Designing a minibinder against a HAD family phosphatase

The target is a HAD family phosphatase from Eubacteriales.

Target sequence: MGDIVNKDIAVIFDFNGTCIFDKKYHEKAWQIYIEELTLNPVADKDTAFWISGKSPKEILEHFLGYELSSSMIEQFAEEKERVYRSLIVKDDVRLAPGLESFLNYLLLAQIPRTICAATYLSNINLYFERYGLDRWFKWEDIVIQGNESDLLHHPHPDMYKAAINRLGFSADKTVVFEDSAPGVKAAYSAGVKHIIAVTGDSWNTNLIKMDGVYAEIKDFTELNPDNF

Starting binder sequence: SLLDKLGEREMEALMFLFENEQFSDDEEDDEGLSEEEKKLKKRGKFAFMVLLEKYGTDEIKEDYKDAKTNAEKGVILYKLMQRYKKSQQ

Here is the predicted structure of the unmutated complex.
């Protein structure tokens, strides 16, 4: 009977900001890319004001000085991701503390798990190669924003609904780890009632107040595996 | 140099390509363009190739060979226009 309780849950991980603390690498990649693209330096104050917390559309239209189609924004943003990936490799960026131990526990406890990531296919390919994610995750279960053109993006629940369906599990028995307000809202709207906010990469101190969020952790070393 | 002589007509034509993403060689994609817009497109594509030859780095030229979409070509044109603009300073 105790094993049935452990097999009654599934886990979905957001990736960027949750499994990897990479916020500063995305910001640095934007600064480098914009400097390369415009052939002008980007002052530190302009980086803080016009890059941090901004969408690709906001960043690109500000620095380039043109309104851009969504296709153009996507193309520029994909090129920025090459810079981001090079920084991840150069600095040998690692998974969030405690994540590997937790994934090993989930594997041994036979708790189903997948990733729901608002990032590009090329980034997920890098993560799979560098971190050996296939040890813990089945590729066919992964939901990737850049690979799912028919799914609406966060805060819409589509991506989390797809991830839950691929696991073959119910939303009310699924635990989600998330670091962003749009991702939390998406998970809750998909029916997830058990969201753990991960704060090690962000300073969004209000996630704990959002519907469905019942715990906050800095990183995965703060987890008690007995709660899963 | 030839590129130092780009006039306002060439710049207008390049901006038409960029703003309207009109890079396709396919005549079917020219449907809906006025005769003036077709002339701008032709002039712009010529000016684009001149910029690519004169200001394209090896990387930019390689990207152009691989470009399949209007958005990819738009990104390349922006880079070339920035390099041209810098050369005029």

All structures and all effects on binding described here come from computational prediction, and none has been measured.

The first candidate changes binder phenylalanine 18 to methionine and is predicted to weaken binding. Phe18, in helix 1, lies against target Tyr66, Leu68 and Met72. With methionine, the binder can no longer be placed reliably on the target. A flexible chain may be a poor replacement for a broad, rigid ring in this setting. The starting design remains the parent, the best design so far and the basis of the next candidate.

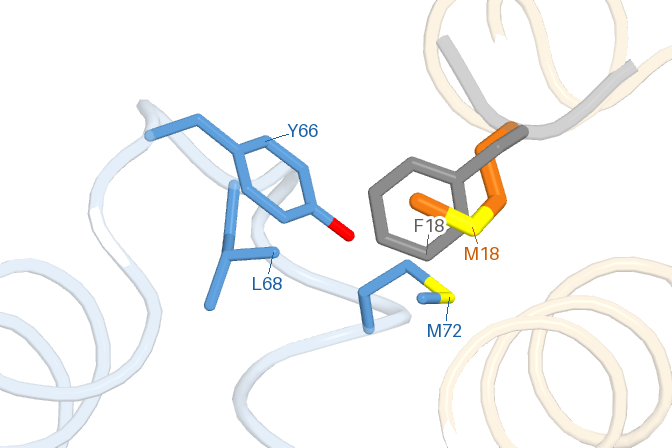
Phenylalanine 18 to methionine beside target Tyr66, Leu68 and Met72, with the old side chain gray, the new one orange and target residues blue. Dashes in these pictures mark polar contacts in a single prediction; the text follows the consensus of the predictions, so the two can differ.

Changing glycine 74 to tryptophan and lysine 86 to tyrosine, both in binder helix 5, is expected to reduce affinity sharply. Gly74 only grazes target Met72, while Lys86 rests against target Leu39 and hydrogen bonds to Asn40. The new binding mode is uncertain. Tryptophan may crowd the interface, or tyrosine may fail to replace lysine's hydrogen bond, but the effects cannot be separated.

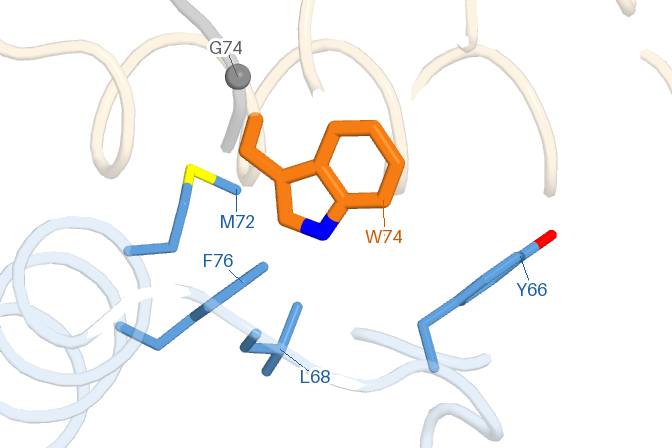
Glycine 74 to tryptophan, laid onto the parent's pose, with target Tyr66, Leu68, Met72 and Phe76.

Substituting binder phenylalanine 18 to histidine is predicted to weaken binding greatly. The ring's contacts with target Tyr66, Leu68 and Met72 give way to an unresolved placement. Histidine is aromatic but smaller and more polar, so it probably suits these largely nonpolar neighbors poorly.

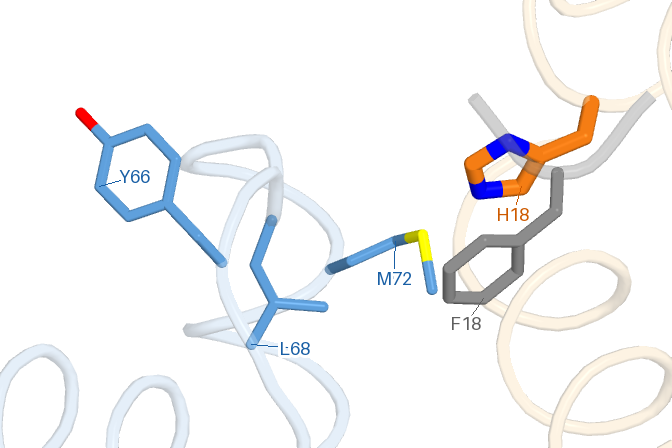
Phenylalanine 18 to histidine, with target Tyr66, Leu68 and Met72.

Next, binder arginine 83 to glutamate is paired with lysine 86 to arginine, and a large loss of affinity is expected. In the parent, Arg83 brushes target Leu39, and Lys86 engages both Leu39 and Asn40. No dependable arrangement emerges for the candidate. The charge reversal could be unfavorable near this acid-rich target, or arginine's larger tip could fit the loop badly.

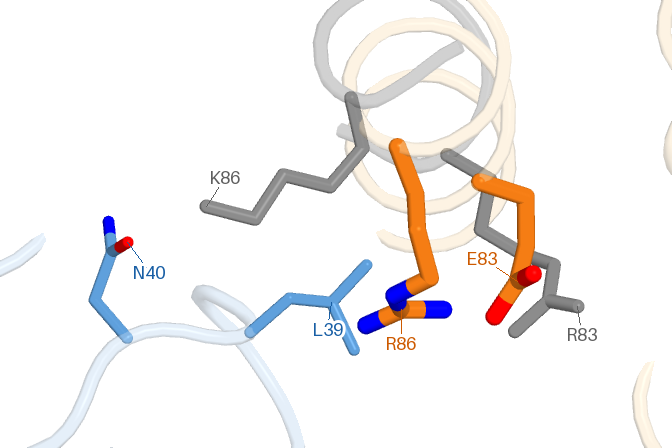
Arginine 83 to glutamate and lysine 86 to arginine, laid onto the parent's pose, with target Leu39 and Asn40.

With binder tyrosine 78 to glycine, predicted binding becomes much weaker. Tyr78 reaches from helix 5 into a hydrophobic patch formed by target Leu37, Leu64, Tyr66 and Phe76. Glycine has no side chain to cover that patch and tends to destabilize helices, which may both explain why the complex becomes poorly defined.

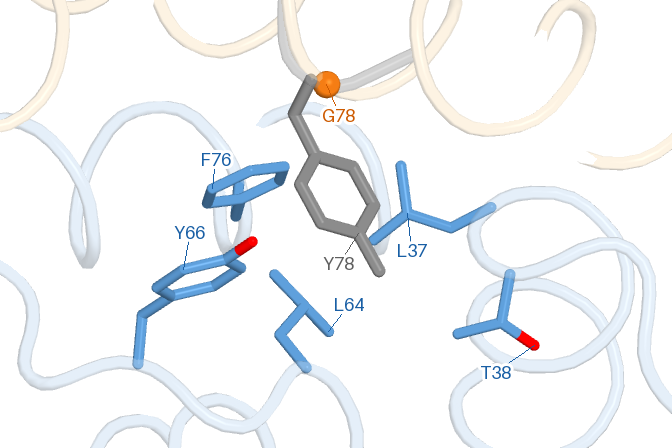
Tyrosine 78 to glycine, laid onto the parent's pose, with target Leu37, Thr38, Leu64, Tyr66 and Phe76.

The substitution of binder valine 75 to threonine is expected to reduce affinity. Val75, in helix 5, sits against target Gln75 and Phe76, whereas the threonine candidate has no trustworthy placement. Threonine keeps valine's shape but swaps a methyl for a hydroxyl, which suggests that the site prefers a nonpolar surface.

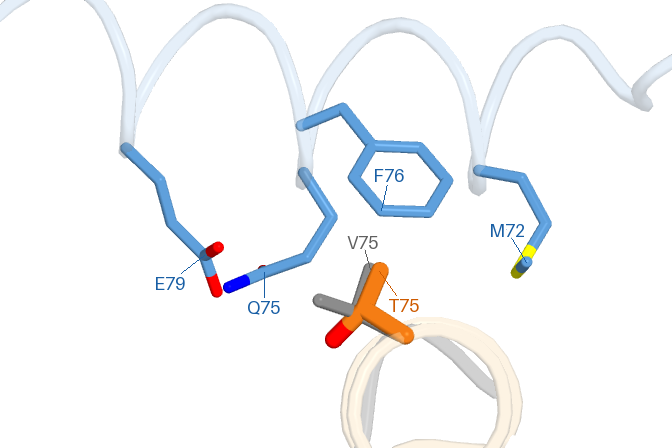
Valine 75 to threonine, with target Met72, Gln75, Phe76 and Glu79.

Binder alanine 71 to serine, together with glycine 74 to arginine, is predicted to weaken binding severely. Ala71 nestles against target Ser71 and Met72, and Gly74 lies at the edge of that same methionine. The candidate's contacts cannot be established. Added polarity or bulk near target Met72 may be responsible, though neither substitution is tested alone.

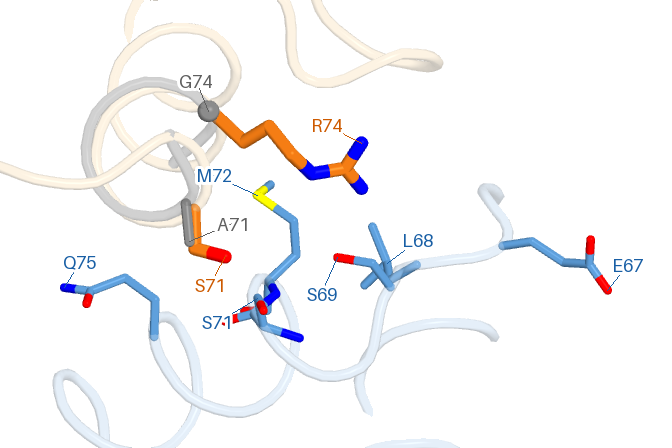
Alanine 71 to serine and glycine 74 to arginine, laid onto the parent's pose, with target Leu68, Ser69, Ser71 and Met72.

Changing binder glutamine 82 to methionine is predicted to strengthen binding. Gln82, in helix 5, makes only glancing contact with target Leu37, Thr38 and Leu39, while Met82 settles against Thr38. Replacing a polar amide with a flexible nonpolar chain plausibly buries this surface at less cost. This candidate becomes the parent.

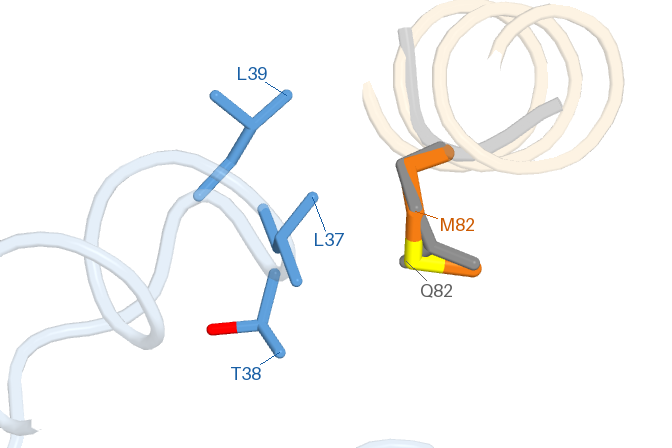
Glutamine 82 to methionine, with target Leu37, Thr38 and Leu39.

On this parent, binder phenylalanine 18 to isoleucine is expected to reduce affinity greatly. Ile18 keeps contact with target Met72 but loses Tyr66 and Leu68. Elsewhere, binder Glu21 leaves target Met72 and binder Tyr78 leaves target Leu37. Binder Arg83 and Lys86 gain contacts with target Leu39 and Asn40, respectively, apparently without compensating. With tyrosine at binder position 78, the shorter side chain seems to leave the interface poorly filled.

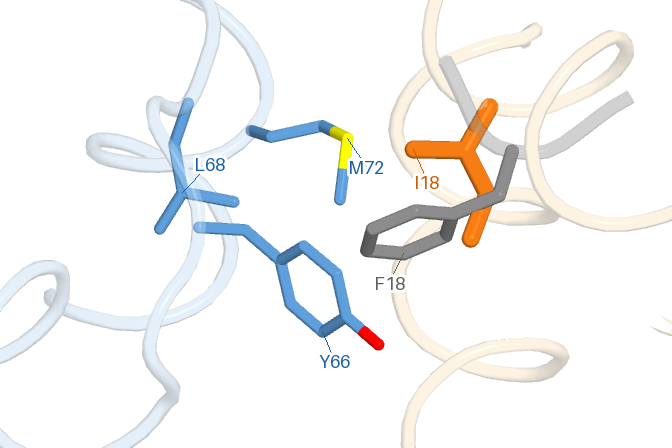
Phenylalanine 18 to isoleucine, with target Tyr66, Leu68 and Met72.

Weaker binding is predicted when binder methionine 15 to phenylalanine is combined with glutamate 72 to glutamine. Phe15, in helix 1, meets target Tyr66 just as methionine does, and Gln72, in helix 5, retains glutamate's contact with target Gln75. The contacts do not explain the loss.

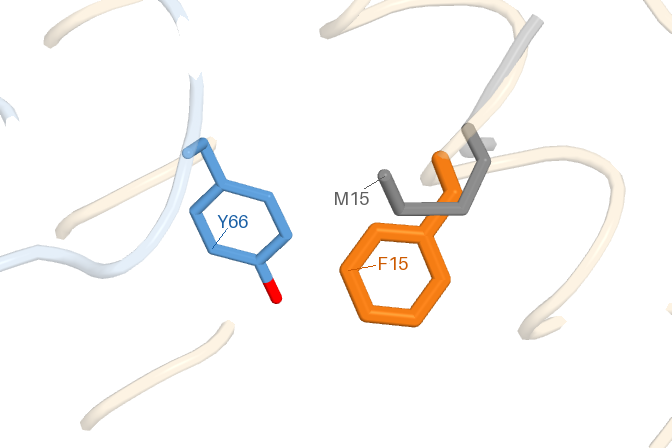
Methionine 15 to phenylalanine, with target Tyr66.

Binder alanine 71 to serine returns, now with lysine 79 to leucine, and expected affinity falls steeply. The parent's Ala71 touches target Ser71 and Met72, while its Lys79, in helix 5, lies along target Leu37 and forms a salt bridge with Glu79. Where the candidate sits is unclear. Leucine cannot form that salt bridge, but the serine, shared with an earlier unfavorable pair, may also contribute.

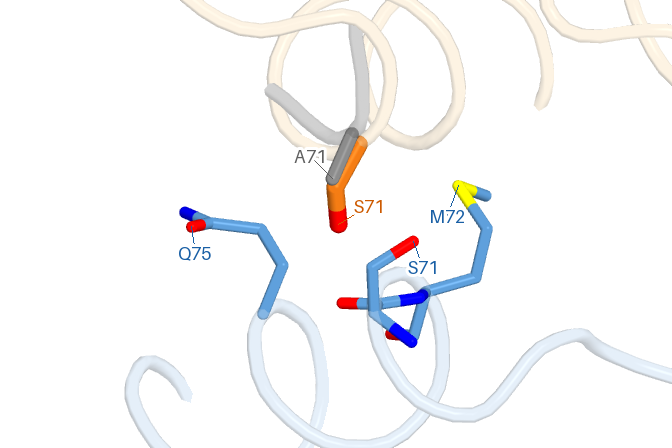
Alanine 71 to serine, laid onto the parent's pose, with target Ser71, Met72 and Gln75.

The candidate carrying binder tyrosine 78 to leucine is predicted to weaken binding. Leu78 keeps target Tyr66 and Phe76 and picks up Met72, but gives up Leu37 and Leu64. Binder Met82, Arg83 and Lys86 gain contacts, while binder Glu21 loses target Ser71 and Met72, and binder Glu72 loses target Gln75. Leucine appears to preserve the needed hydrophobic character while fitting the patch less well.

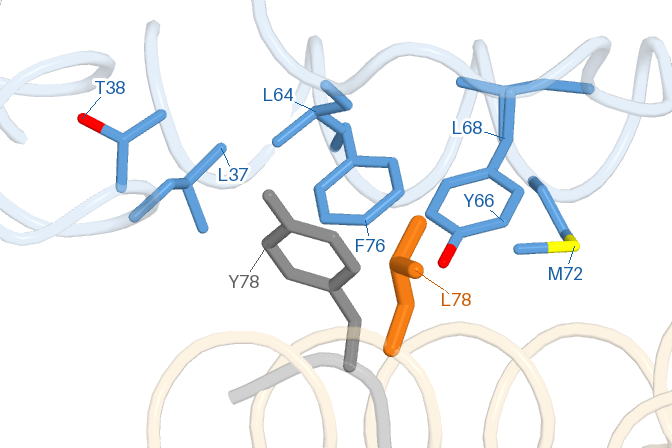
Tyrosine 78 to leucine, with target Leu37, Leu64, Tyr66, Met72 and Phe76.

Combining binder valine 75 to phenylalanine with methionine 82 to aspartate is expected to reduce affinity drastically. The parent's Val75 meets target Gln75 and Phe76, and its Met82 meets Thr38, but the candidate finds no well-defined position. The ring may be too large for valine's space, and aspartate puts a charge where a nonpolar chain was favorable. Either could account for the result.

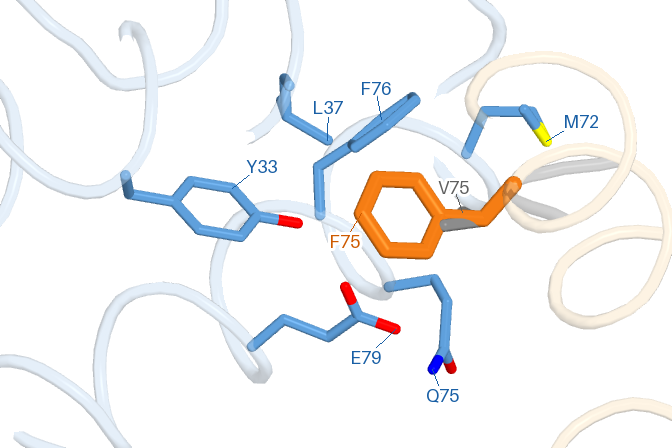
Valine 75 to phenylalanine, laid onto the parent's pose, with target Leu37, Met72, Gln75, Phe76 and Glu79.

Binder phenylalanine 18 to isoleucine, this time with tyrosine 78 to isoleucine, is predicted to strengthen binding. Ile18 only skims target Glu67 and Met72. Ile78 retains target Leu64, Tyr66 and Phe76 and trades Leu37 for Leu68, formerly a partner of Phe18. Binder Met81 now reaches target Tyr66, and binder Met82 reaches target Leu37 and Leu64, although binder Glu21 and Glu72 lose contact with target Met72 and Gln75, respectively.

Since Ile18 alone is strongly unfavorable on the same parent, adding Ile78 reverses the outcome, though Ile78 is never tested by itself. Perhaps the smaller side chains let helix 5 settle closer, so that its methionines share the patch. Both substitutions pass into the new parent.

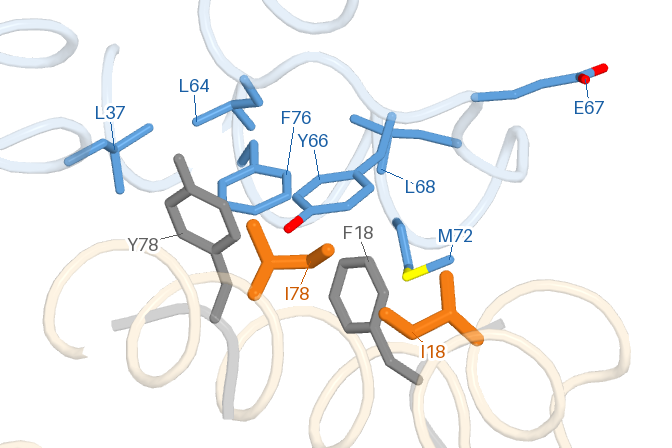
Phenylalanine 18 to isoleucine and tyrosine 78 to isoleucine, with target Leu37, Leu64, Tyr66, Glu67, Leu68, Met72 and Phe76.

Changing binder glutamine 22 to methionine leaves predicted affinity essentially unchanged. Neither side chain at this loop position makes lasting contact with the target, so the added hydrophobicity presumably has nothing to act on. The parent keeps its glutamine.

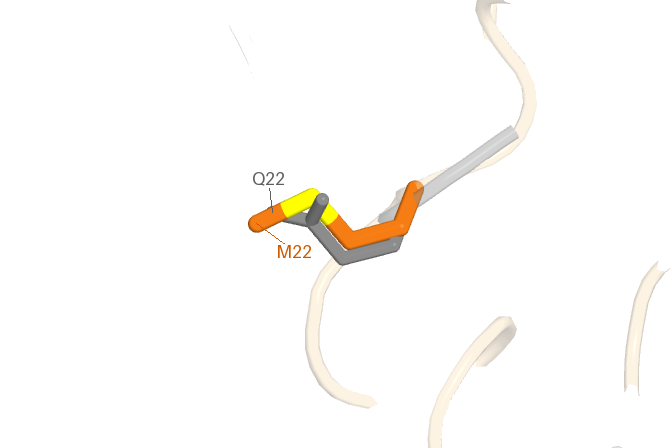
Glutamine 22 to methionine, with no target residue near enough to draw.

Binder phenylalanine 46 to lysine, in helix 3, is expected to enhance affinity. Neither residue touches the target consistently, so direct contacts offer no explanation. An effect on the binder's fold or overall charge is possible. The lysine is carried forward in the new parent.

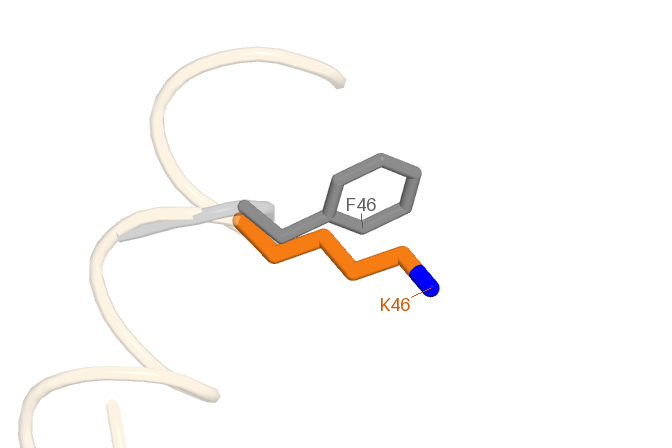
Phenylalanine 46 to lysine, with no target residue near enough to draw.

Pairing binder glycine 32 to aspartate with glutamate 72 to leucine is predicted to leave binding about the same. Loop position 32 has no persistent target contact before or after. Leu72 rests against target Gln75, which glutamate only brushes, but binder Val75 loses its contact with that glutamine. The gain and loss may cancel, and the parent is retained.

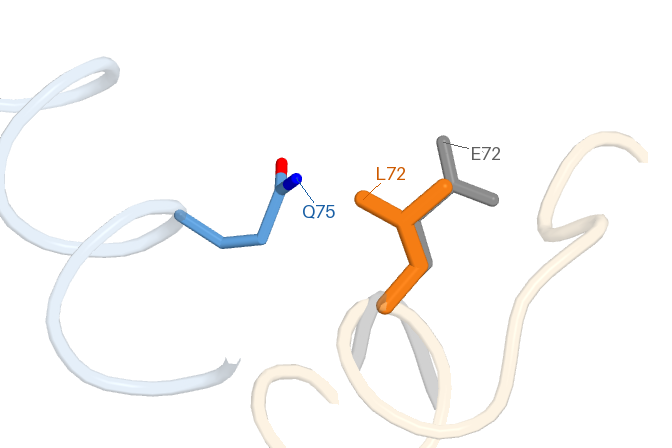
Glutamate 72 to leucine, with target Gln75.

The best design overall carries phenylalanine 18 to isoleucine, phenylalanine 46 to lysine, tyrosine 78 to isoleucine and glutamine 82 to methionine. It is predicted to bind much more strongly than the starting design, and its interface is modelled with confidence.

Final binder sequence: SLLDKLGEREMEALMFLIENEQFSDDEEDDEGLSEEEKKLKKRGKKAFMVLLEKYGTDEIKEDYKDAKTNAEKGVILIKLMMRYKKSQQ

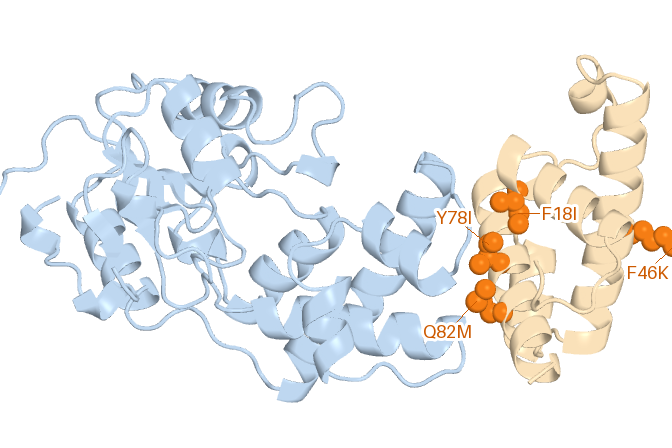
The final complex, with the target pale blue, the binder pale orange and side chains that differ from the start as orange spheres.

The predictions favor a binder whose helix 5 covers target Leu37, Leu64, Tyr66 and Phe76 with nonpolar side chains. Binder Ile78, Met81 and Met82 do much of this work, with Met15 also meeting target Tyr66. Small nonpolar residues appear to suit binder positions 71 and 75, facing target Met72 and Phe76, respectively. Binder positions 18 and 78 are best chosen together, with two isoleucines the preferred pair among those tried. Outside the interface, lysine is favored over phenylalanine at binder position 46.

Around this core, the favored design keeps binder Glu21 hydrogen bonding to target Ser69 and Ser71, binder Lys79 paired with target Glu79, and binder Arg83 against target Leu39. Binder Lys86 hydrogen bonds to target Asn40 and the backbone of Leu39. The predictions argue against removing the side chain at binder position 78, adding polarity at 18 or 75, or replacing Phe18 while Tyr78 remains. Less certainly, because the evidence comes from paired substitutions, they also discourage serine at binder position 71, bulk at 74 or 75, acidic residues at 82 or 83, and replacing Lys79 or Lys86.